# Side-chain changes in a nanobody designed against a DUF4258 domain-containing protein

The target is a DUF4258 domain-containing protein, with the sequence: MSDLLPFPLSKKKALEIIRELSIGSERVFYSKHARSRMIEREITMPDVMECLRRGQVTDGPYQAPGGDWRFTISWFRAGSPLQIVGAIDVDEDGKYLVIVTTMQRER

The starting nanobody, numbered sequentially rather than by an antibody scheme, is: QVQLVESGGGLVQPGGSLRLSCAASRSISSRYERGWYRQAPGKERESVASHLLRSSTDYADSVKGRFTISRDNAKNTVYLQMNSLKPEDTAVYYCTTYNIRTQEESWGQGTQVTVSS

All structures here are modeled, and every effect on binding is a prediction drawn from them, not a measurement.

## 1. R54→P

The starting design is the first template, the best design so far, against which a trial is compared. Its CDR2 residue R54 forms a salt bridge with target D89 and hydrogen-bonds to the backbone of target G66. For the R54→P variant, predicted affinity falls, and no reliable pose emerges. Proline offers neither charge nor hydrogen-bond donors, and may also distort the loop.

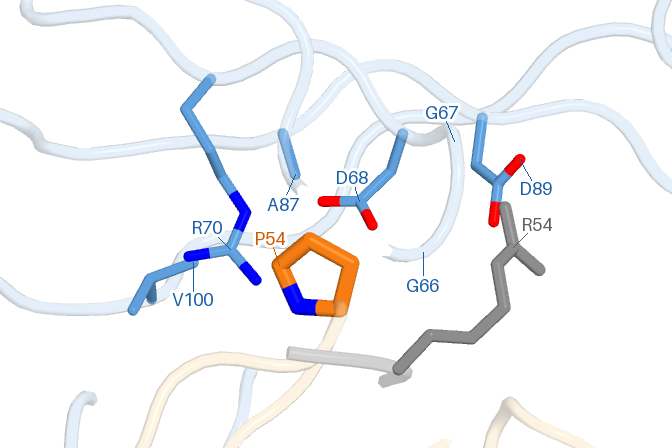
R54→P laid onto the earlier pose near target G66 and D89, with the old side chain gray, the new one orange and target residues blue. These views use one predicted model apiece and draw its polar contacts as dashes; the discussion ignores those that don't recur across predictions.

## 2. S56→L

Binder S56, also in CDR2, hydrogen-bonds to target R70. Introducing S56→L leaves predicted affinity about unchanged, so the template stays. Leucine rests against target R70 and V100, while binder R101 loses its salt bridge to target D91. The nonpolar gain may simply offset the polar losses.

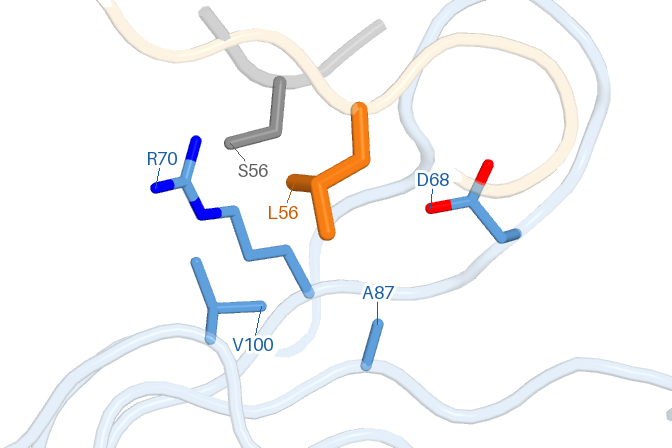
S56→L beside target R70 and V100.

## 3. R31→W and R101→L

Binder R31 (CDR1) and R101 (CDR3) both pair with target D91, and touch target Y96 and F29, respectively. Together, R31→W and R101→L render the binder less potent in the prediction. Tryptophan hydrogen-bonds to target D89 and Y96, and leucine keeps the F29 contact. Leaving D91 without either salt bridge may be the cost, though the mutations cannot be judged separately.

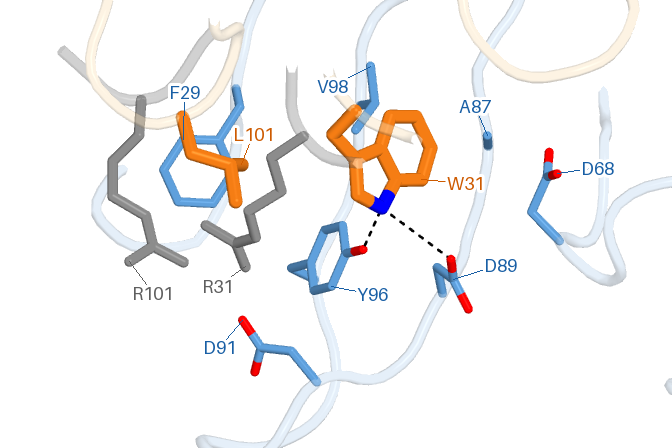
R31→W and R101→L near target F29, D89, D91 and Y96.

## 4. I100→L

In CDR3, binder I100 lies against target F29 and V98. The I100→L change seems to help predicted binding and enters the template. Leucine touches the same residues, while binder S30 and S55 gain hydrogen bonds to target D91 and D68, and R101 loses its bridge to D91. Moving the side-chain branch away from the backbone may let the binder settle more comfortably.

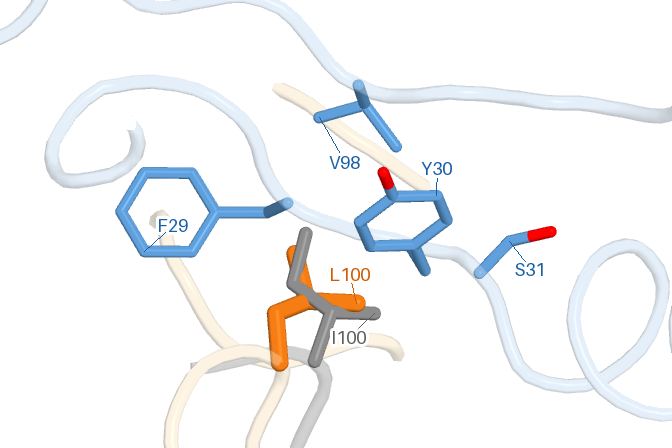
I100→L beside target F29 and V98.

## 5. R54→Y

In the new template, binder R54 still pairs with target D89. Bearing R54→Y, the binder is predicted to bind far less strongly, and its placement becomes uncertain. No new contacts can be trusted, but a neutral ring plausibly fails to replace the positive charge facing D89.

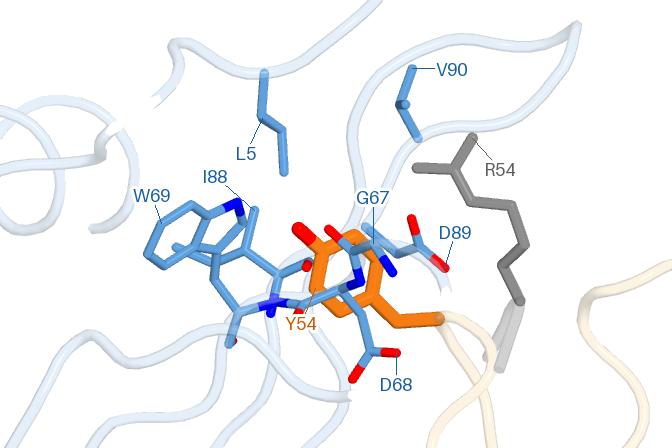
R54→Y laid onto the earlier pose near target D68 and D89.

## 6. I28→L and R31→L

In CDR1, I28 has no persistent target contact, whereas R31 touches target F29 and Y96 and pairs with D91. For the variant with I28→L and R31→L, predicted affinity rises, and both are carried forward. Binder L28 stays clear of the target, L31 keeps the aromatic contacts without the salt bridge, and L100 now reaches target Y30 and S31. A compact hydrophobe may suit the aromatic patch better than arginine, although neither mutation is isolated.

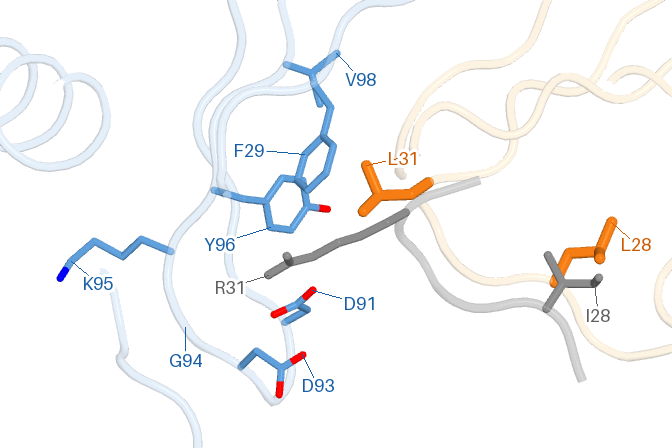
I28→L and R31→L, with target F29, D91 and Y96.

## 7. L31→I

Binder L31 now sits against target F29 and Y96. Introducing L31→I decreases predicted affinity. Isoleucine retains both partners, but binder L100 loses contact with target F29 and Y30. Branching next to the backbone probably disturbs the neighboring packing, so shape matters even between isomers.

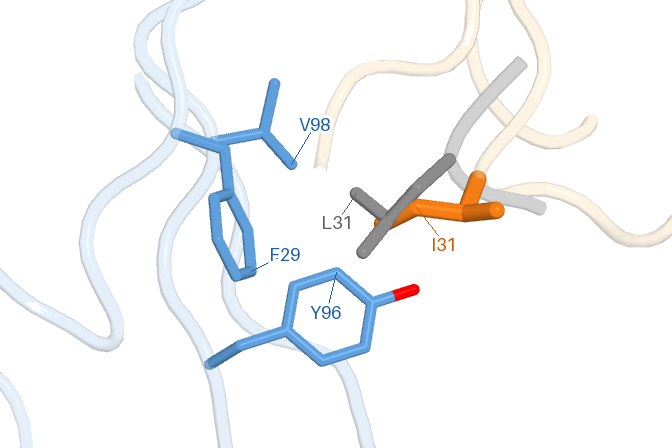
L31→I beside target F29 and Y96.

## 8. L53→F and S55→D

In CDR2, L53 contacts target D68, Y96 and V98, and S55 touches target P65. The pairing of L53→F and S55→D renders the binder less potent in the model. Phenylalanine adds contacts with target A87 and R70, but aspartate finds no lasting partner, and binder L52 and S56 lose contacts. The ring may crowd its neighbors, or the acid may be unwelcome near target D68.

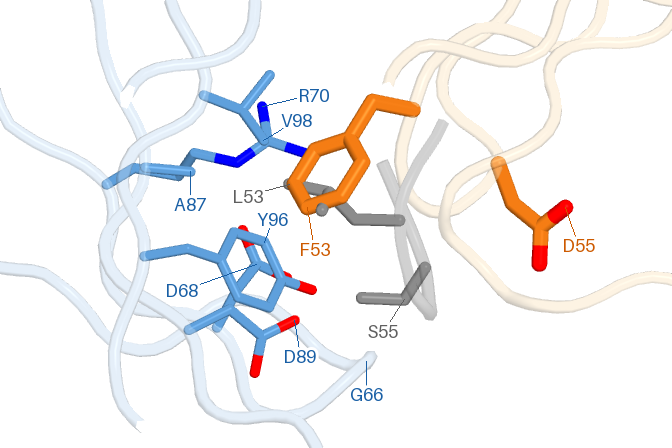
L53→F and S55→D near target D68, R70, Y96 and V98.

## 9. Q103→G

Binder Q103, in CDR3, leans on R35 of the target's helix. The Q103→G change seems to hurt predicted binding. Glycine makes no sustained contact, and a new one between binder E105 and target K32 does not compensate. Lost coverage of R35, or a looser loop, is the likely cause.

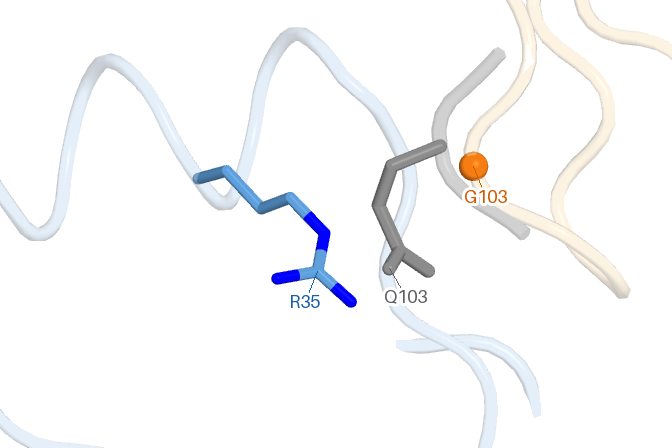
Q103→G beside target R35.

## 10. Y98→A

Binder Y98, in CDR3, rests on target K32 and hydrogen-bonds to R35. Bearing Y98→A, the binder is expected to bind less strongly. Alanine only grazes K32, and binder L100 loses target F29 and Y30. A methyl group appears too short to engage this basic helix.

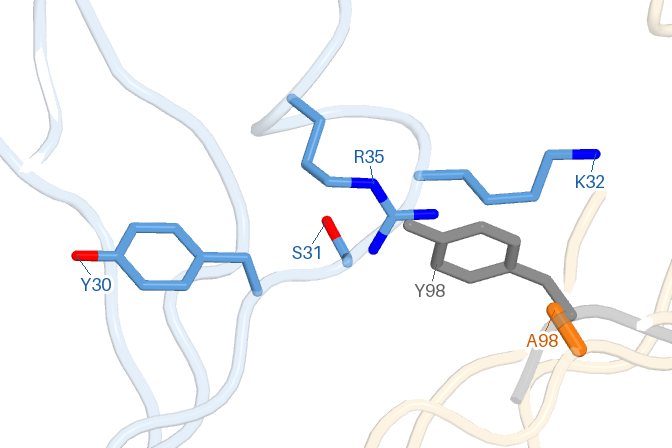
Y98→A beside target K32 and R35.

## 11. S30→A and Y98→S

Binder S30, in CDR1, only brushes target Y96, while Y98 engages target K32 and R35. For the variant with S30→A and Y98→S, predicted affinity falls. Binder A30 remains marginal, and S98 has no stable partner. By analogy with trial 10, the shortening at 98 is the likelier cause, since a hydroxyl is of little use without reach.

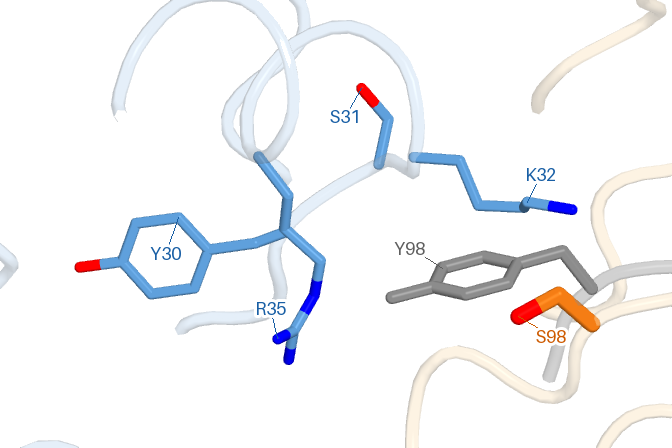
Y98→S beside target K32 and R35.

## 12. E33→D and Y98→S

Binder E33, in CDR1, hydrogen-bonds to the backbone of target K32, the residue on which Y98 rests. Introducing E33→D with Y98→S greatly decreases predicted affinity. Aspartate keeps the hydrogen bond, while serine scarcely reaches target K32 and R35. The drop exceeds that in trial 11, hinting that the shorter acid adds a penalty, though the contacts do not show why.

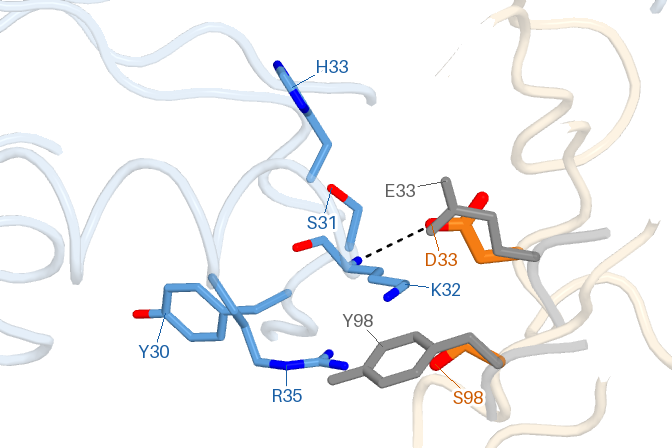
E33→D and Y98→S near target K32 and R35.

## 13. R54→Y

This mutation returns on the template from trial 6, where binder R54 contacts target G66 and G67 and pairs with D89. R54→Y renders the binder less potent in the prediction. This time tyrosine is placed, lying against target D68, R70, A87 and V98 and hydrogen-bonding to D89. That neutral bond apparently cannot stand in for the salt bridge.

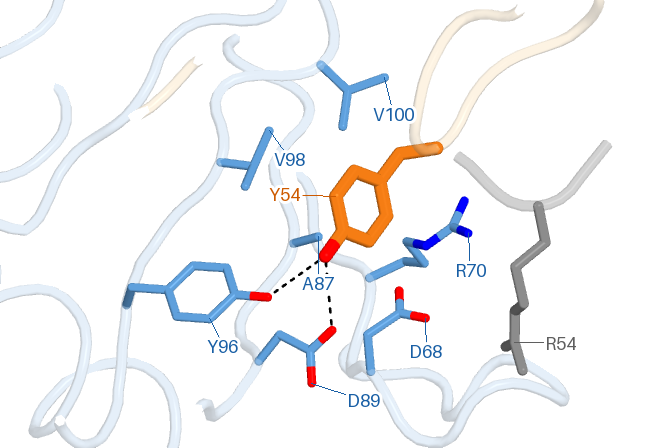
R54→Y, with the old binder laid onto the new pose, near target D68, R70 and D89.

## 14. R54→F and S56→A

Binder R54 pairs with target D89, and S56 hydrogen-bonds to target R70. The combined R54→F and S56→A change seems to hurt predicted binding. Phenylalanine spreads across target D68, A87, D89, Y96 and V98, alanine hardly meets R70, and binder L52 and L53 lose contacts. Although two polar interactions go at once, the result fits a need for positive charge at 54.

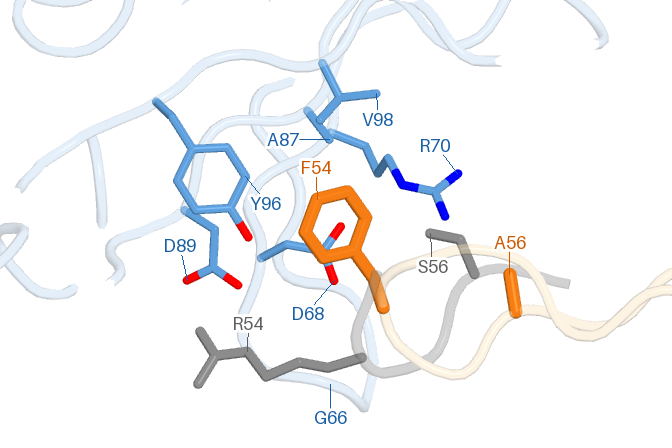
R54→F and S56→A near target R70, D89 and V98.

## 15. S56→I

The template retains the hydrogen bond from binder S56 to target R70. Bearing S56→I, the binder is predicted to bind more strongly, and the mutation is kept. Isoleucine nestles against target R70 and V100, while binder S55 takes over hydrogen bonding to R70. Leucine reached the same partners in trial 2 without benefit, so the gain may depend on isoleucine's shape, the changed template, or both.

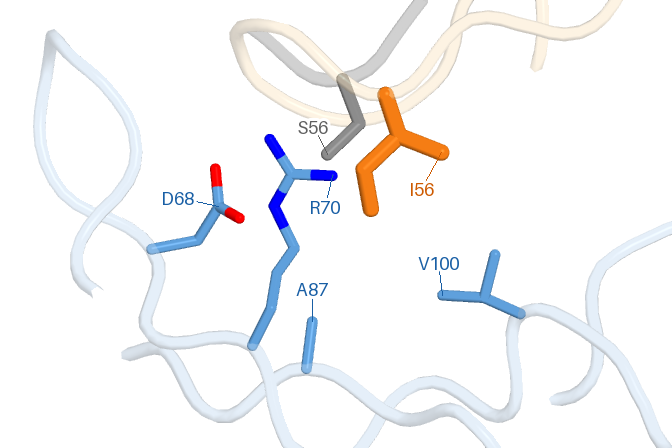
S56→I beside target R70 and V100.

## 16. S30→N and Y98→E

Binder S30 skims target Y96, and Y98 touches target K32 and hydrogen-bonds to R35. For the variant with S30→N and Y98→E, predicted affinity rises, and both join the template. Asparagine remains peripheral, near target D89 and Y96, whereas glutamate forms a salt bridge with R35. Binder L52 also gains target V98 and V100. Unlike alanine or serine, glutamate has the reach and charge to engage R35, a plausible but unisolated source of the gain.

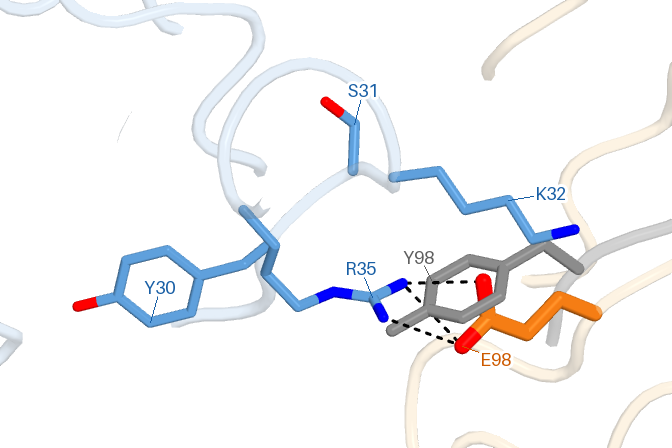
Y98→E beside target K32 and R35.

## 17. E33→I and L53→I

Binder E33 touches target S31 and hydrogen-bonds to the K32 backbone, while L53 lies on target Y96 and V98. Introducing E33→I and L53→I sharply decreases predicted affinity. Binder I33 keeps the S31 contact but cannot make the hydrogen bond, which passes to binder E98. Binder I53 leaves Y96 for target D68, A87 and D89, and L52 loses contacts. Either disturbance could be responsible.

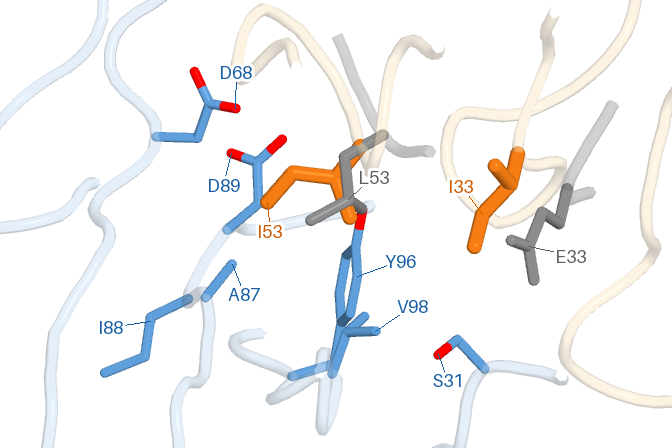
E33→I and L53→I near target S31, D89, Y96 and V98.

## 18. L53→E

Binder L53 covers target Y96 and V98. L53→E renders the binder far less potent in the model. The pose shifts, glutamate ends up near the like charge of target D68, and binder L52 loses target V98 and V100. An acid probably suits neither this hydrophobic patch nor its acidic rim.

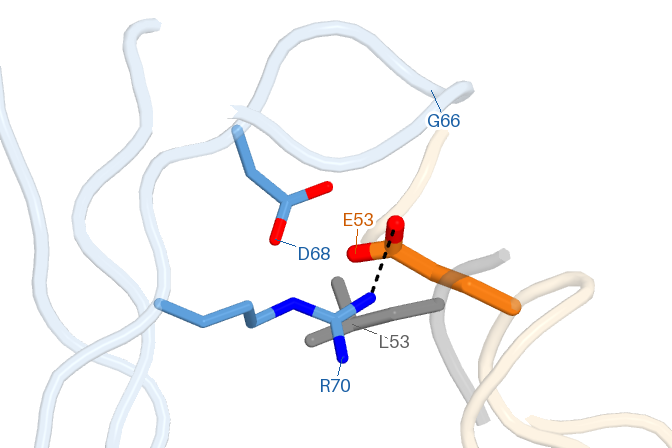
L53→E, with the old binder laid onto the new pose, near target G66, D68 and R70.

## The final design and the target's preferences

The best design comes from trial 16 and carries I28→L, S30→N, R31→L, S56→I, Y98→E and I100→L. Its modeled interface is confident, and its predicted binding is far better than that of the start.

Its sequence is: QVQLVESGGGLVQPGGSLRLSCAASRSLSNLYERGWYRQAPGKERESVASHLLRSITDYADSVKGRFTISRDNAKNTVYLQMNSLKPEDTAVYYCTTENLRTQEESWGQGTQVTVSS

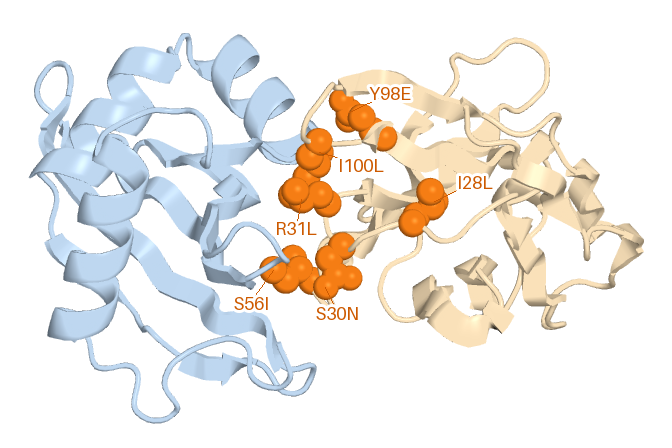
The final complex, with the target pale blue, the binder pale orange and side chains that differ from the start as orange spheres.

On the target's strands, the predictions favor aliphatic side chains of particular shapes. Binder L31 covers target F29 and Y96, L52 and L53 share target V98, and I56 meets target R70 and V100. Leucine is preferred to isoleucine at binder positions 31 and 100.

Around this patch, they favor complementary charge: arginine at binder position 54 for target D89, and glutamate at 98 and 105 for target R35 and K32. Binder E33, which holds the K32 backbone, and Q103, which covers R35, appear worth keeping.

The predictions disfavor proline or aromatic rings at binder position 54, an acid at 53, and short side chains at 98 or 103. Extra contacts alone do not raise predicted affinity when they come at the expense of a key salt bridge or a neighbor's packing.